The binder covers a mostly helical surface near the C-terminal end of the target, a kinesin light chain from Didymellaceae (the sequence may be a single domain of it). Nonpolar side chains lie among charged ones on this surface, and the binder, an 82-residue minibinder, meets it mainly with its second helix.

Target sequence: MVMGSKHVDTLTSMSNLALALQHQGKYKRAERLSQQSLDGFRETLGKQHPSTLTSMYNLAVVLQCQGRYEKSEELYRQSLRGKAEEIGWNHPSTLMGIDGLASVLQCQGKRAESEQLYRQFEK

Starting binder: SSLKERAERLAREFRREIERALRERVPLEEVERIYVRYRFRIGRLLLRAEDRGDEEGERAADAAIRALHAIYQAAEFQIRSQ

Co-folded model of the target and the binder:
Amino acid sequence: MVMGSKHVDTLTSMSNLALALQHQGKYKRAERLSQQSLDGFRETLGKQHPSTLTSMYNLAVVLQCQGRYEKSEELYRQSLRGKAEEIGWNHPSTLMGIDGLASVLQCQGKRAESEQLYRQFEK
Amino acid sequence: SSLKERAERLAREFRREIERALRERVPLEEVERIYVRYRFRIGRLLLRAEDRGDEEGERAADAAIRALHAIYQAAEFQIRSQ
């Protein structure tokens, strides 16, 4: 569908803007835009599409910056599971998900789990 | 060298590697590989600093991790905009 291609470009631009807002510390705005982008990718491309999974990861990062660690962890795990299934555990994008999950676990004081993740995927 | 010095050195090296990668127009996957490599190394330094009670090292490793992420995000944005 011709509109679908331009819609995906719009969703990608929204995702890029959300990342810029996060970098500026504008977390509430970054969250709103990240959520909208995630919803759009999910509806247009499906739950398991790489863009959808990356959008989950990006939203998890924003939530982590806000101190909302439980929801952040949930999204990191969902994104990671999908990426591992689609492109494997050794792909750099999947390994970035491992890093994100390990990071939020450290924020929650779940040190042993975080250490296990880094140790298991250190290579 | 101290854990602080090591964390700061890794962050500077990462920045230089990313700047080179952008000049050479490498694909995003390669930038992701560079990020993961440095992030895991600094993550280990953070854990080691925590084990030792090295608060200065912890703060430096945390700062390095945030710098890596910011630099990576800017690089990703630039690549996706091309």
């Amino acid at each position: 569908m011709v509109m679908g291609s331009k819609h995906v470009d719009t969703l990608t631009s929204m995702s890029n803007l959300a990342l810029a807002l996060q970098h500026q510390g504008k977390y509430k705005r970054a969250e709103r835009l990240s959520q909208q982008s995630l919803d759009g990718f999910r509806e247009t491309l499906g739950k398991q599409h790489p863009s959808t999974l990356t959008s989950m990861y990006n939203l998890a990062v924003v939530l982590q910056c806000q101190g909302r660690y439980e929801k952040s962890e949930e999204l990191y795990r969902q994104s990671l599971r999908g990426k591992a299934e689609e492109i494997g555990w050794n792909h750099p994008s999947t390994l970035m998900g491992i890093d994100g999950l390990a990071s939020v676990l450290q924020c929650q004081g779940k040190r042993a789990e975080s250490e296990q993740l880094y140790r298991q995927f250190e290579k | 060298s101290s854990l602080k010095e090591r964390a700061e050195r890794l962050a500077r090296e990462f920045r230089r590697e990313i700047e080179r990668a952008l000049r050479e127009r490498v694909p995003l996957e390669e930038v992701e590989r560079i990020y993961v490599r440095y992030r895991f190394r600094i993550g280990r330094l953070l854990l080691r600093a925590e084990d030792r009670g090295d608060e200065e090292g912890e703060r430096a490793a945390d700062a390095a991790i945030r710098a890596l992420h910011a630099i990576y995000q800017a690089a990703e944005f630039q690549i996706r905009s091309q």

All structures and binding changes described here are computational predictions rather than observations. Each design is made from, and compared with, the template, meaning the best binder so far. Replacements are always in the binder, and they carry forward only when a design becomes the template.

## Design 1: F14A/E32M

F14A/E32M is expected to enhance affinity. Binder position 14, in helix 1, has no steady contact with the target as either residue. In helix 2, E32 lies against target M96, whereas M32 rests on target P92 and S93. An uncharged, flexible side chain plausibly suits the proline ring, although the pair does not isolate that effect. This design becomes the template.

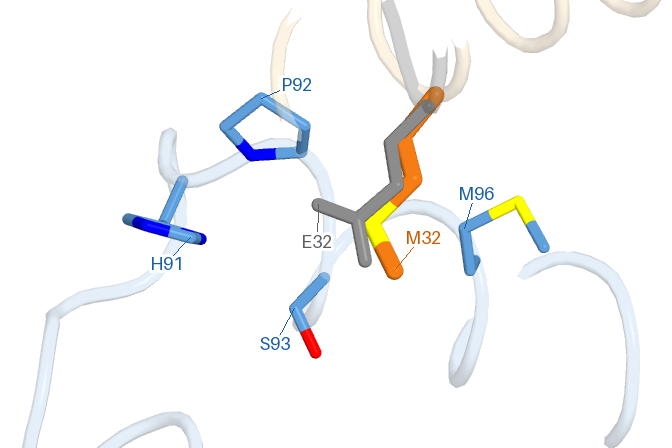
E32M near target H91, P92, S93 and M96, with the old side chain gray, the new one orange and target residues blue. In every panel, a dashed line is a polar contact in that particular model; only those that persist from model to model count as bonds in the text.

## Design 2: M32E/R44S

With M32E/R44S, predicted affinity decreases. In the template, M32 touches target P92 and S93, and R44, also in helix 2, forms a salt bridge with target E122. The variant cannot be placed reliably on the target. Restoring the charge at 32 and removing the long cation at 44 could each contribute.

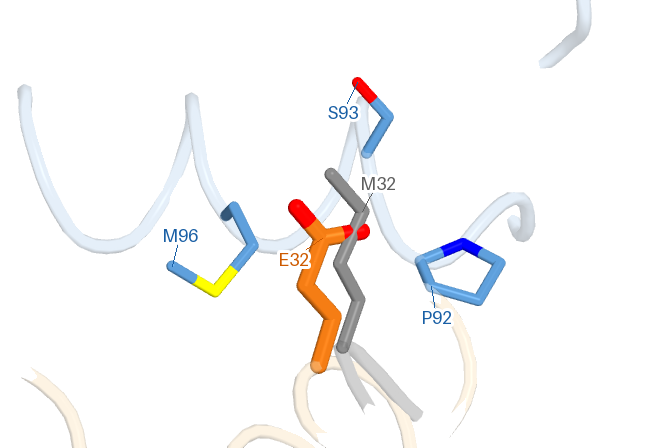
M32E beside target P92, S93 and M96.

## Design 3: R39Y/F77M

The predicted effect of R39Y/F77M is negative. Binder R39, in helix 2, pairs with target D99 and hydrogen-bonds to target Y118, while F77 in helix 3 lies on target L19 and A20. The variant's binding geometry is uncertain. Tyrosine cannot form a salt bridge, which offers one possible explanation.

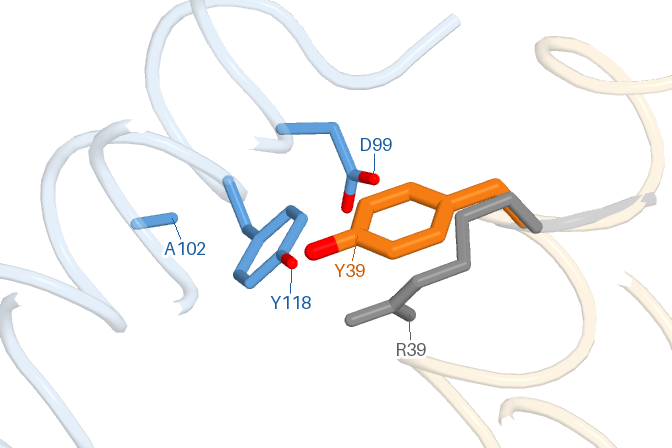
R39Y laid onto the template's pose, with target D99, A102 and Y118.

## Design 4: A74S

A74S leaves predicted affinity about the same. Binder A74, in helix 3, only grazes target H23, and serine makes no lasting contact. A small change at the edge of the interface appears to matter little, and the template keeps alanine.

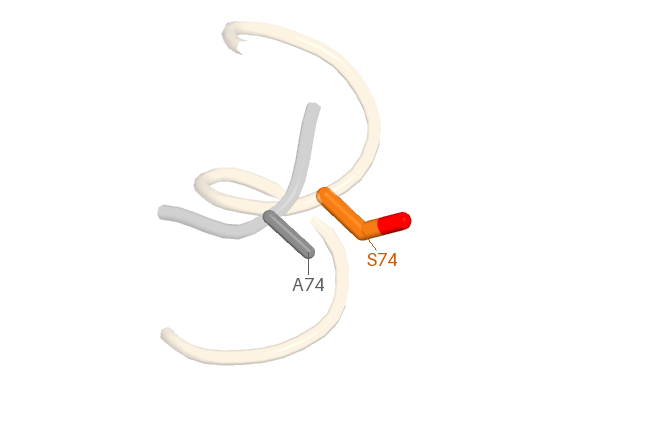
A74S, with no target residue close enough to be drawn.

## Design 5: Y35D/F40Y

Y35D/F40Y is much less likely to bind, by the model. Both positions are in helix 2. Binder Y35 covers target M96 and hydrogen-bonds to target D99, and F40 sits against target Y118, F121 and E122. No dependable pose emerges for the variant. Aspartate at 35 removes a ring and may bring negative charge close to D99, though the added hydroxyl at 40 may share the cost.

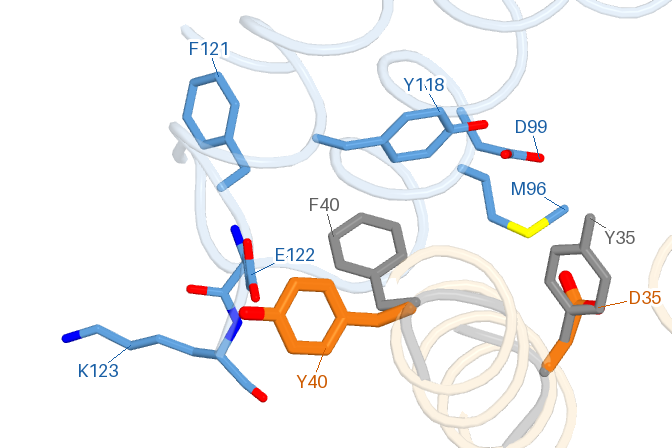
Y35D/F40Y laid onto the template's pose, with target M96, D99, Y118, F121, E122 and K123.

## Design 6: F40Y/F77M

Predicted affinity is lower for F40Y/F77M. Binder Y40 keeps target Y118 and adds a hydrogen bond to the backbone of target L95, but gives up the contacts that phenylalanine makes with F121 and E122. M77 retains target L19 and A20 and also reaches H23. The new hydrogen bond may be a poor trade for the lost packing, but the methionine could also be responsible.

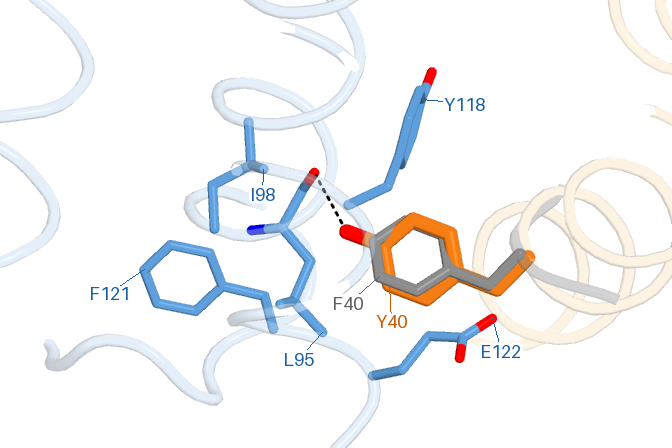
F40Y among target L95, I98, Y118, F121 and E122.

## Design 7: E29T/E76I

For E29T/E76I, predicted affinity decreases sharply. Binder E29, early in helix 2, rests on target H91 and P92, and E76 in helix 3 touches target L19. The variant has no well-defined placement. Both new residues branch close to the backbone and favor helices less than glutamate does, but the contacts alone do not explain so large a drop.

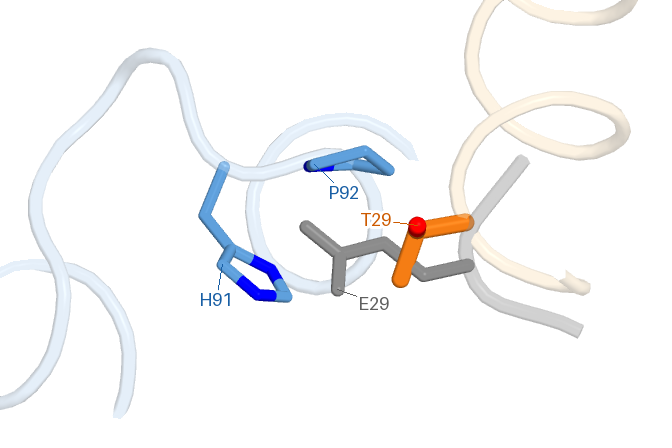
E29T next to target H91 and P92.

## Design 8: R33F/E76N

R33F/E76N is expected to reduce affinity. In the template, R33 in helix 2 leans on target P92, and E76 on target L19. A rigid ring might fit less readily than arginine's flexible chain, and asparagine has less reach than glutamate. With the variant's pose unresolved, neither idea can be checked.

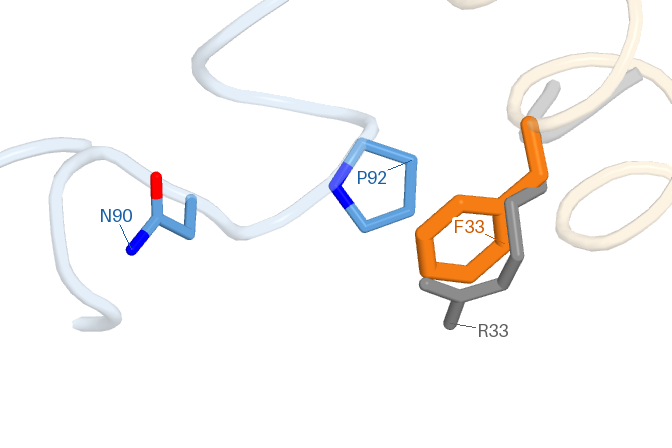
R33F near target N90 and P92.

## Design 9: M32Q/E76P

M32Q/E76P has a negative predicted effect. The binder shifts, and Q32 lies on target M96 instead of P92 and S93, much as the original glutamate did. P76 loses the contact with target L19, while binder F40 picks up target L95. Proline may distort helix 3, so the result cannot be assigned to the more polar residue at 32.

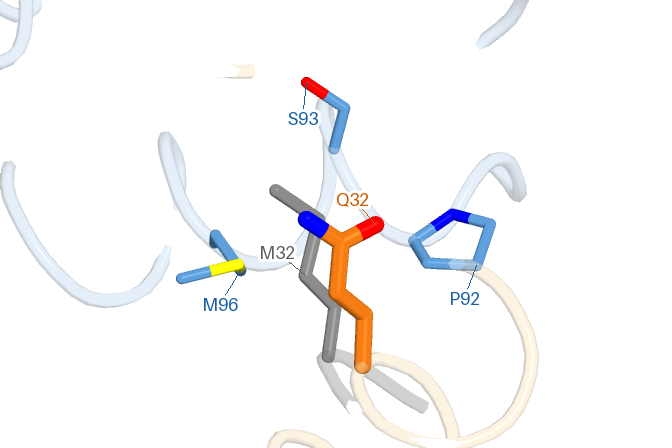
M32Q with target P92, S93 and M96.

## Design 10: R33G/E76R

By the model, R33G/E76R is less likely to bind. Glycine removes the side chain that touches target P92 and tends to loosen a helix, while arginine reverses the charge beside target L19. Either could be costly, and the variant's position on the target remains uncertain.

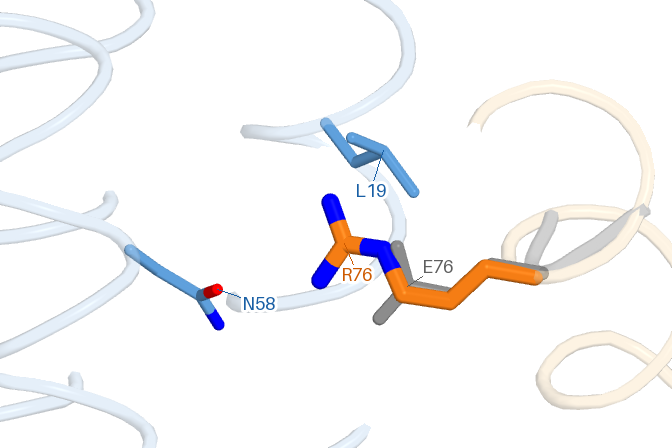
E76R laid onto the template's pose, with target L19 and N58.

## Design 11: R39Y

With R39Y alone, predicted affinity is lower. Tyrosine lies on target L95, giving up arginine's salt bridge to D99 and hydrogen bond to Y118. The binder shifts as well: M32 trades target S93 for H91, R33 leaves P92, and Y35 gains P92 and L95 but loses its hydrogen bond to D99. This single replacement suggests that R39 helps hold helix 2 in register, and that new nonpolar contacts do not make up for it.

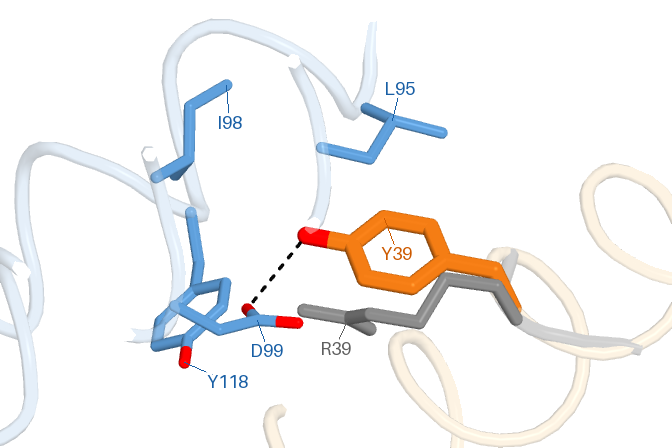
R39Y with target L95, I98, D99 and Y118, the old binder laid onto the new pose.

## Design 12: R44K/E50F

R44K/E50F is expected to reduce affinity. In the template, binder R44 forms a salt bridge with target E122, and E50, late in helix 2, forms one with target R111. The model finds no convincing arrangement for the variant. Lysine keeps the charge but offers fewer hydrogen bonds, and phenylalanine swaps a charge for a bulky ring. Their effects cannot be separated.

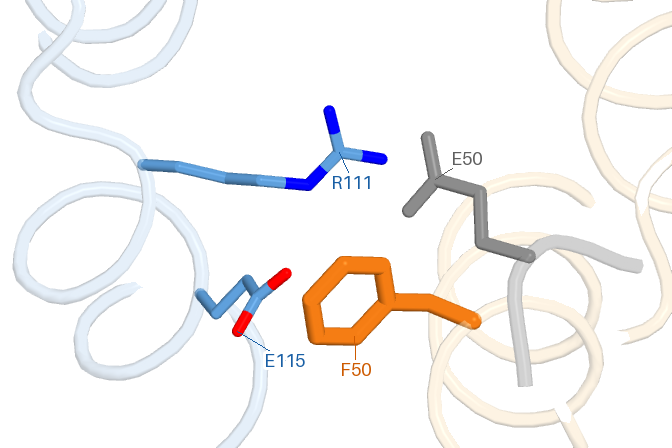
E50F near target R111 and E115.

## Design 13: E50L/Y72L

With E50L/Y72L, predicted affinity increases greatly. Binder L50 exchanges the salt bridge to target R111 for packing against Q106 and R111, and L72 in helix 3 touches target M96 as tyrosine does. Elsewhere, F40 gains target I98, and R44 gains Y118 and a salt bridge to E115. R44 packs less on E122, and Y35 loses its hydrogen bond to D99.

Leucine can lie along the nonpolar stems of glutamine and arginine, and the pair may let helix 2 settle more closely, though neither replacement is tested alone. This design becomes the template.

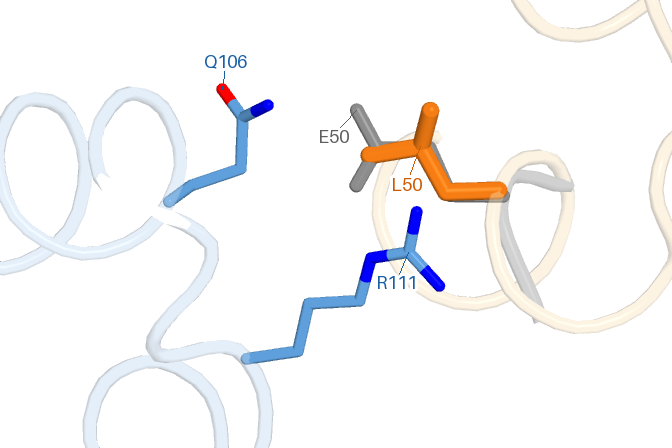
E50L with target Q106 and R111, the old binder laid onto the new pose.

## Design 14: V36Y

The predicted effect of V36Y is positive. Both valine and tyrosine at this helix 2 position contact target L95 and M96, but the ring probably covers them more fully. Farther along, binder R41 now touches target E122 and hydrogen-bonds to its backbone, and R48 pairs with target E115. These gains appear to outweigh the lost contacts of binder E29 with target H91 and of M32 with S93 and M96. Y36 joins the template.

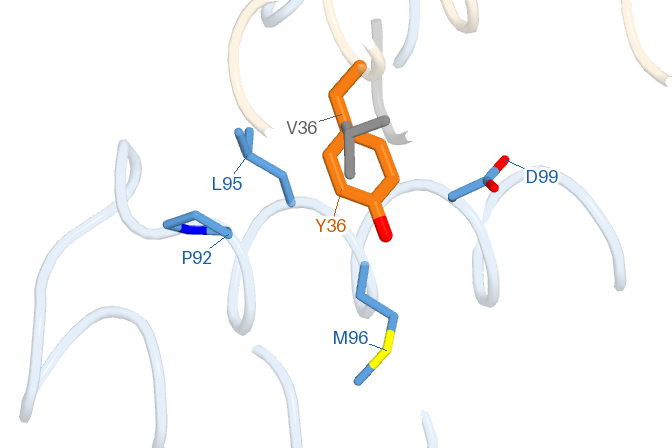
V36Y beside target P92, L95, M96 and D99.

## Design 15: F40P/R44S

Predicted affinity is far lower with F40P/R44S. In the template, F40 nestles among target L95, I98, D99, Y118, F121 and E122, while R44 bridges target E115 and E122 and lies against Y118 and R119. Neither new residue keeps a stable contact, and the binder adopts a different pose. The pair removes central packing and charge pairing together, and proline probably disturbs the helix too.

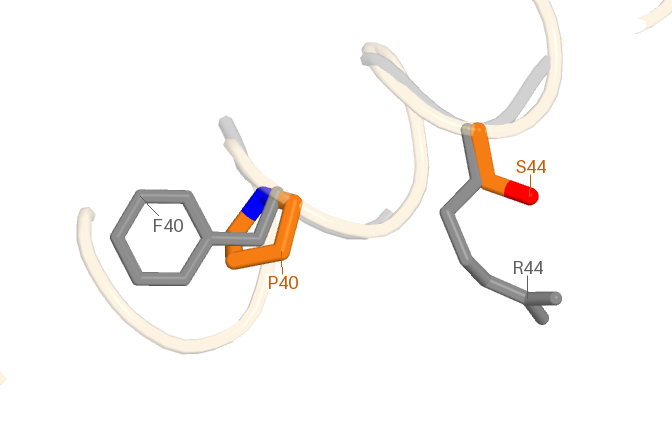
F40P/R44S with the old binder laid onto the new pose and no target residue close enough to be drawn.

## Design 16: Y36N/F40M

Y36N/F40M is expected to reduce affinity substantially. The binder sits differently, with N36 on target P92 instead of L95 and M96, and M40 retaining only L95 from phenylalanine's broad set of neighbors. A short polar residue and a flexible chain seem unable to cover the nonpolar patch as the rings do, although each one's share is unknown.

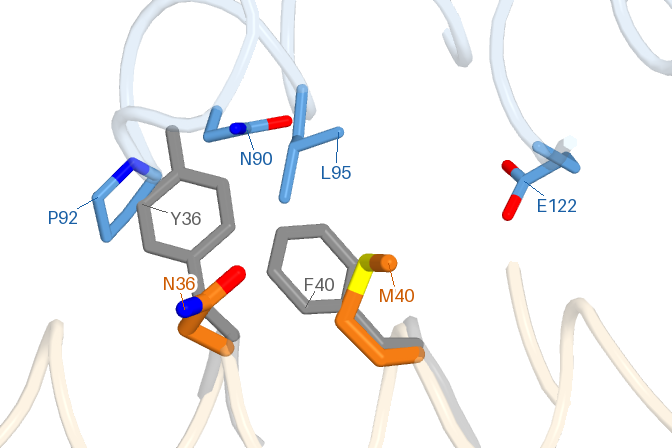
Y36N/F40M with target N90, P92, L95 and E122, the old binder laid onto the new pose.

## Design 17: Y36F

The predicted effect of Y36F is roughly neutral. Binder F36 keeps target L95 and M96 and also touches P92. The ring, rather than the hydroxyl, therefore seems to supply the benefit at this position. The template retains tyrosine.

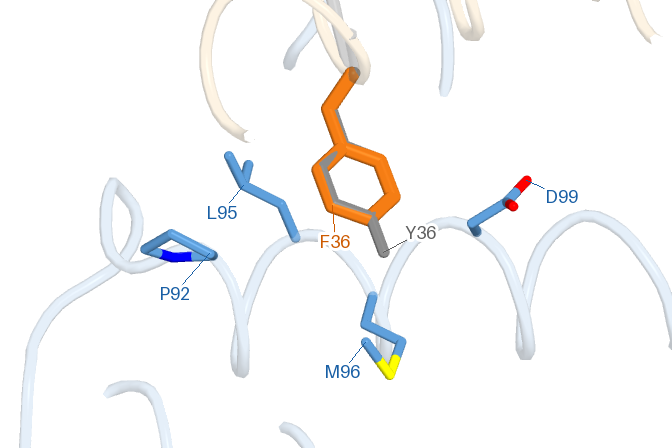
Y36F next to target P92, L95, M96 and D99.

## Design 18: R37K

Predicted affinity is essentially unchanged by R37K. Binder R37, in helix 2, just brushes target E122 and K123, and lysine rests against K123. Neither forms a salt bridge, which fits a peripheral position that accepts either cation. Arginine stays.

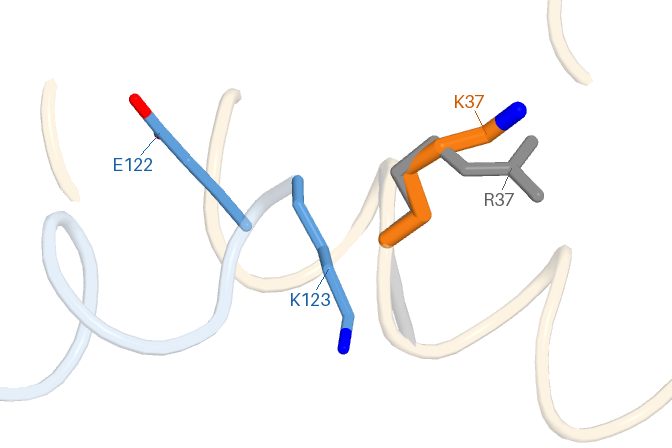
R37K near target E122 and K123.

## The resulting binder

The best design is design 14, which carries F14A/E32M/V36Y/E50L/Y72L. Its predicted affinity is far higher than that of the starting binder, and its interface is modelled with confidence.

Final sequence: SSLKERAERLAREARREIERALRERVPLEEVMRIYYRYRFRIGRLLLRALDRGDEEGERAADAAIRALHAILQAAEFQIRSQ

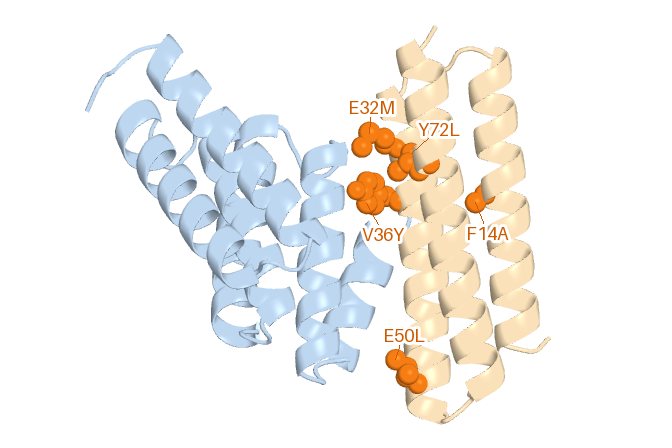
The whole final complex, with the target pale blue, the binder pale orange and the side chains that differ from the start as orange spheres.

## What the target wants

The predictions favor a continuous helix with an aromatic center. Binder position 36 suits tyrosine or phenylalanine over target L95 and M96, and F40 fills the neighboring patch around target L95, I98, Y118 and F121. Every design that replaces F40 fares worse, though each also carries another replacement.

Around that center, the model favors arginines facing the target's acids. Binder R39 pairs with D99 and has the most direct support, R44 spans E115 and E122, R48 pairs with E115, and R41 reaches the backbone of E122. At one end of the helix, binder E29, M32 and R33 gather on target P92. At the other, L47 and L50 lie against target R111, which pairs with binder D51. M32 and L50 are favored only as parts of double replacements, while positions 37 and 74 tolerate the conservative changes tried.

The predictions argue against trading the charge at 39 for a ring or shrinking the aromatic center. More tentatively, because the evidence comes from paired replacements, they also disfavor serine at 44, aspartate at 35, changes to E76, and proline or glycine within the contacting helices.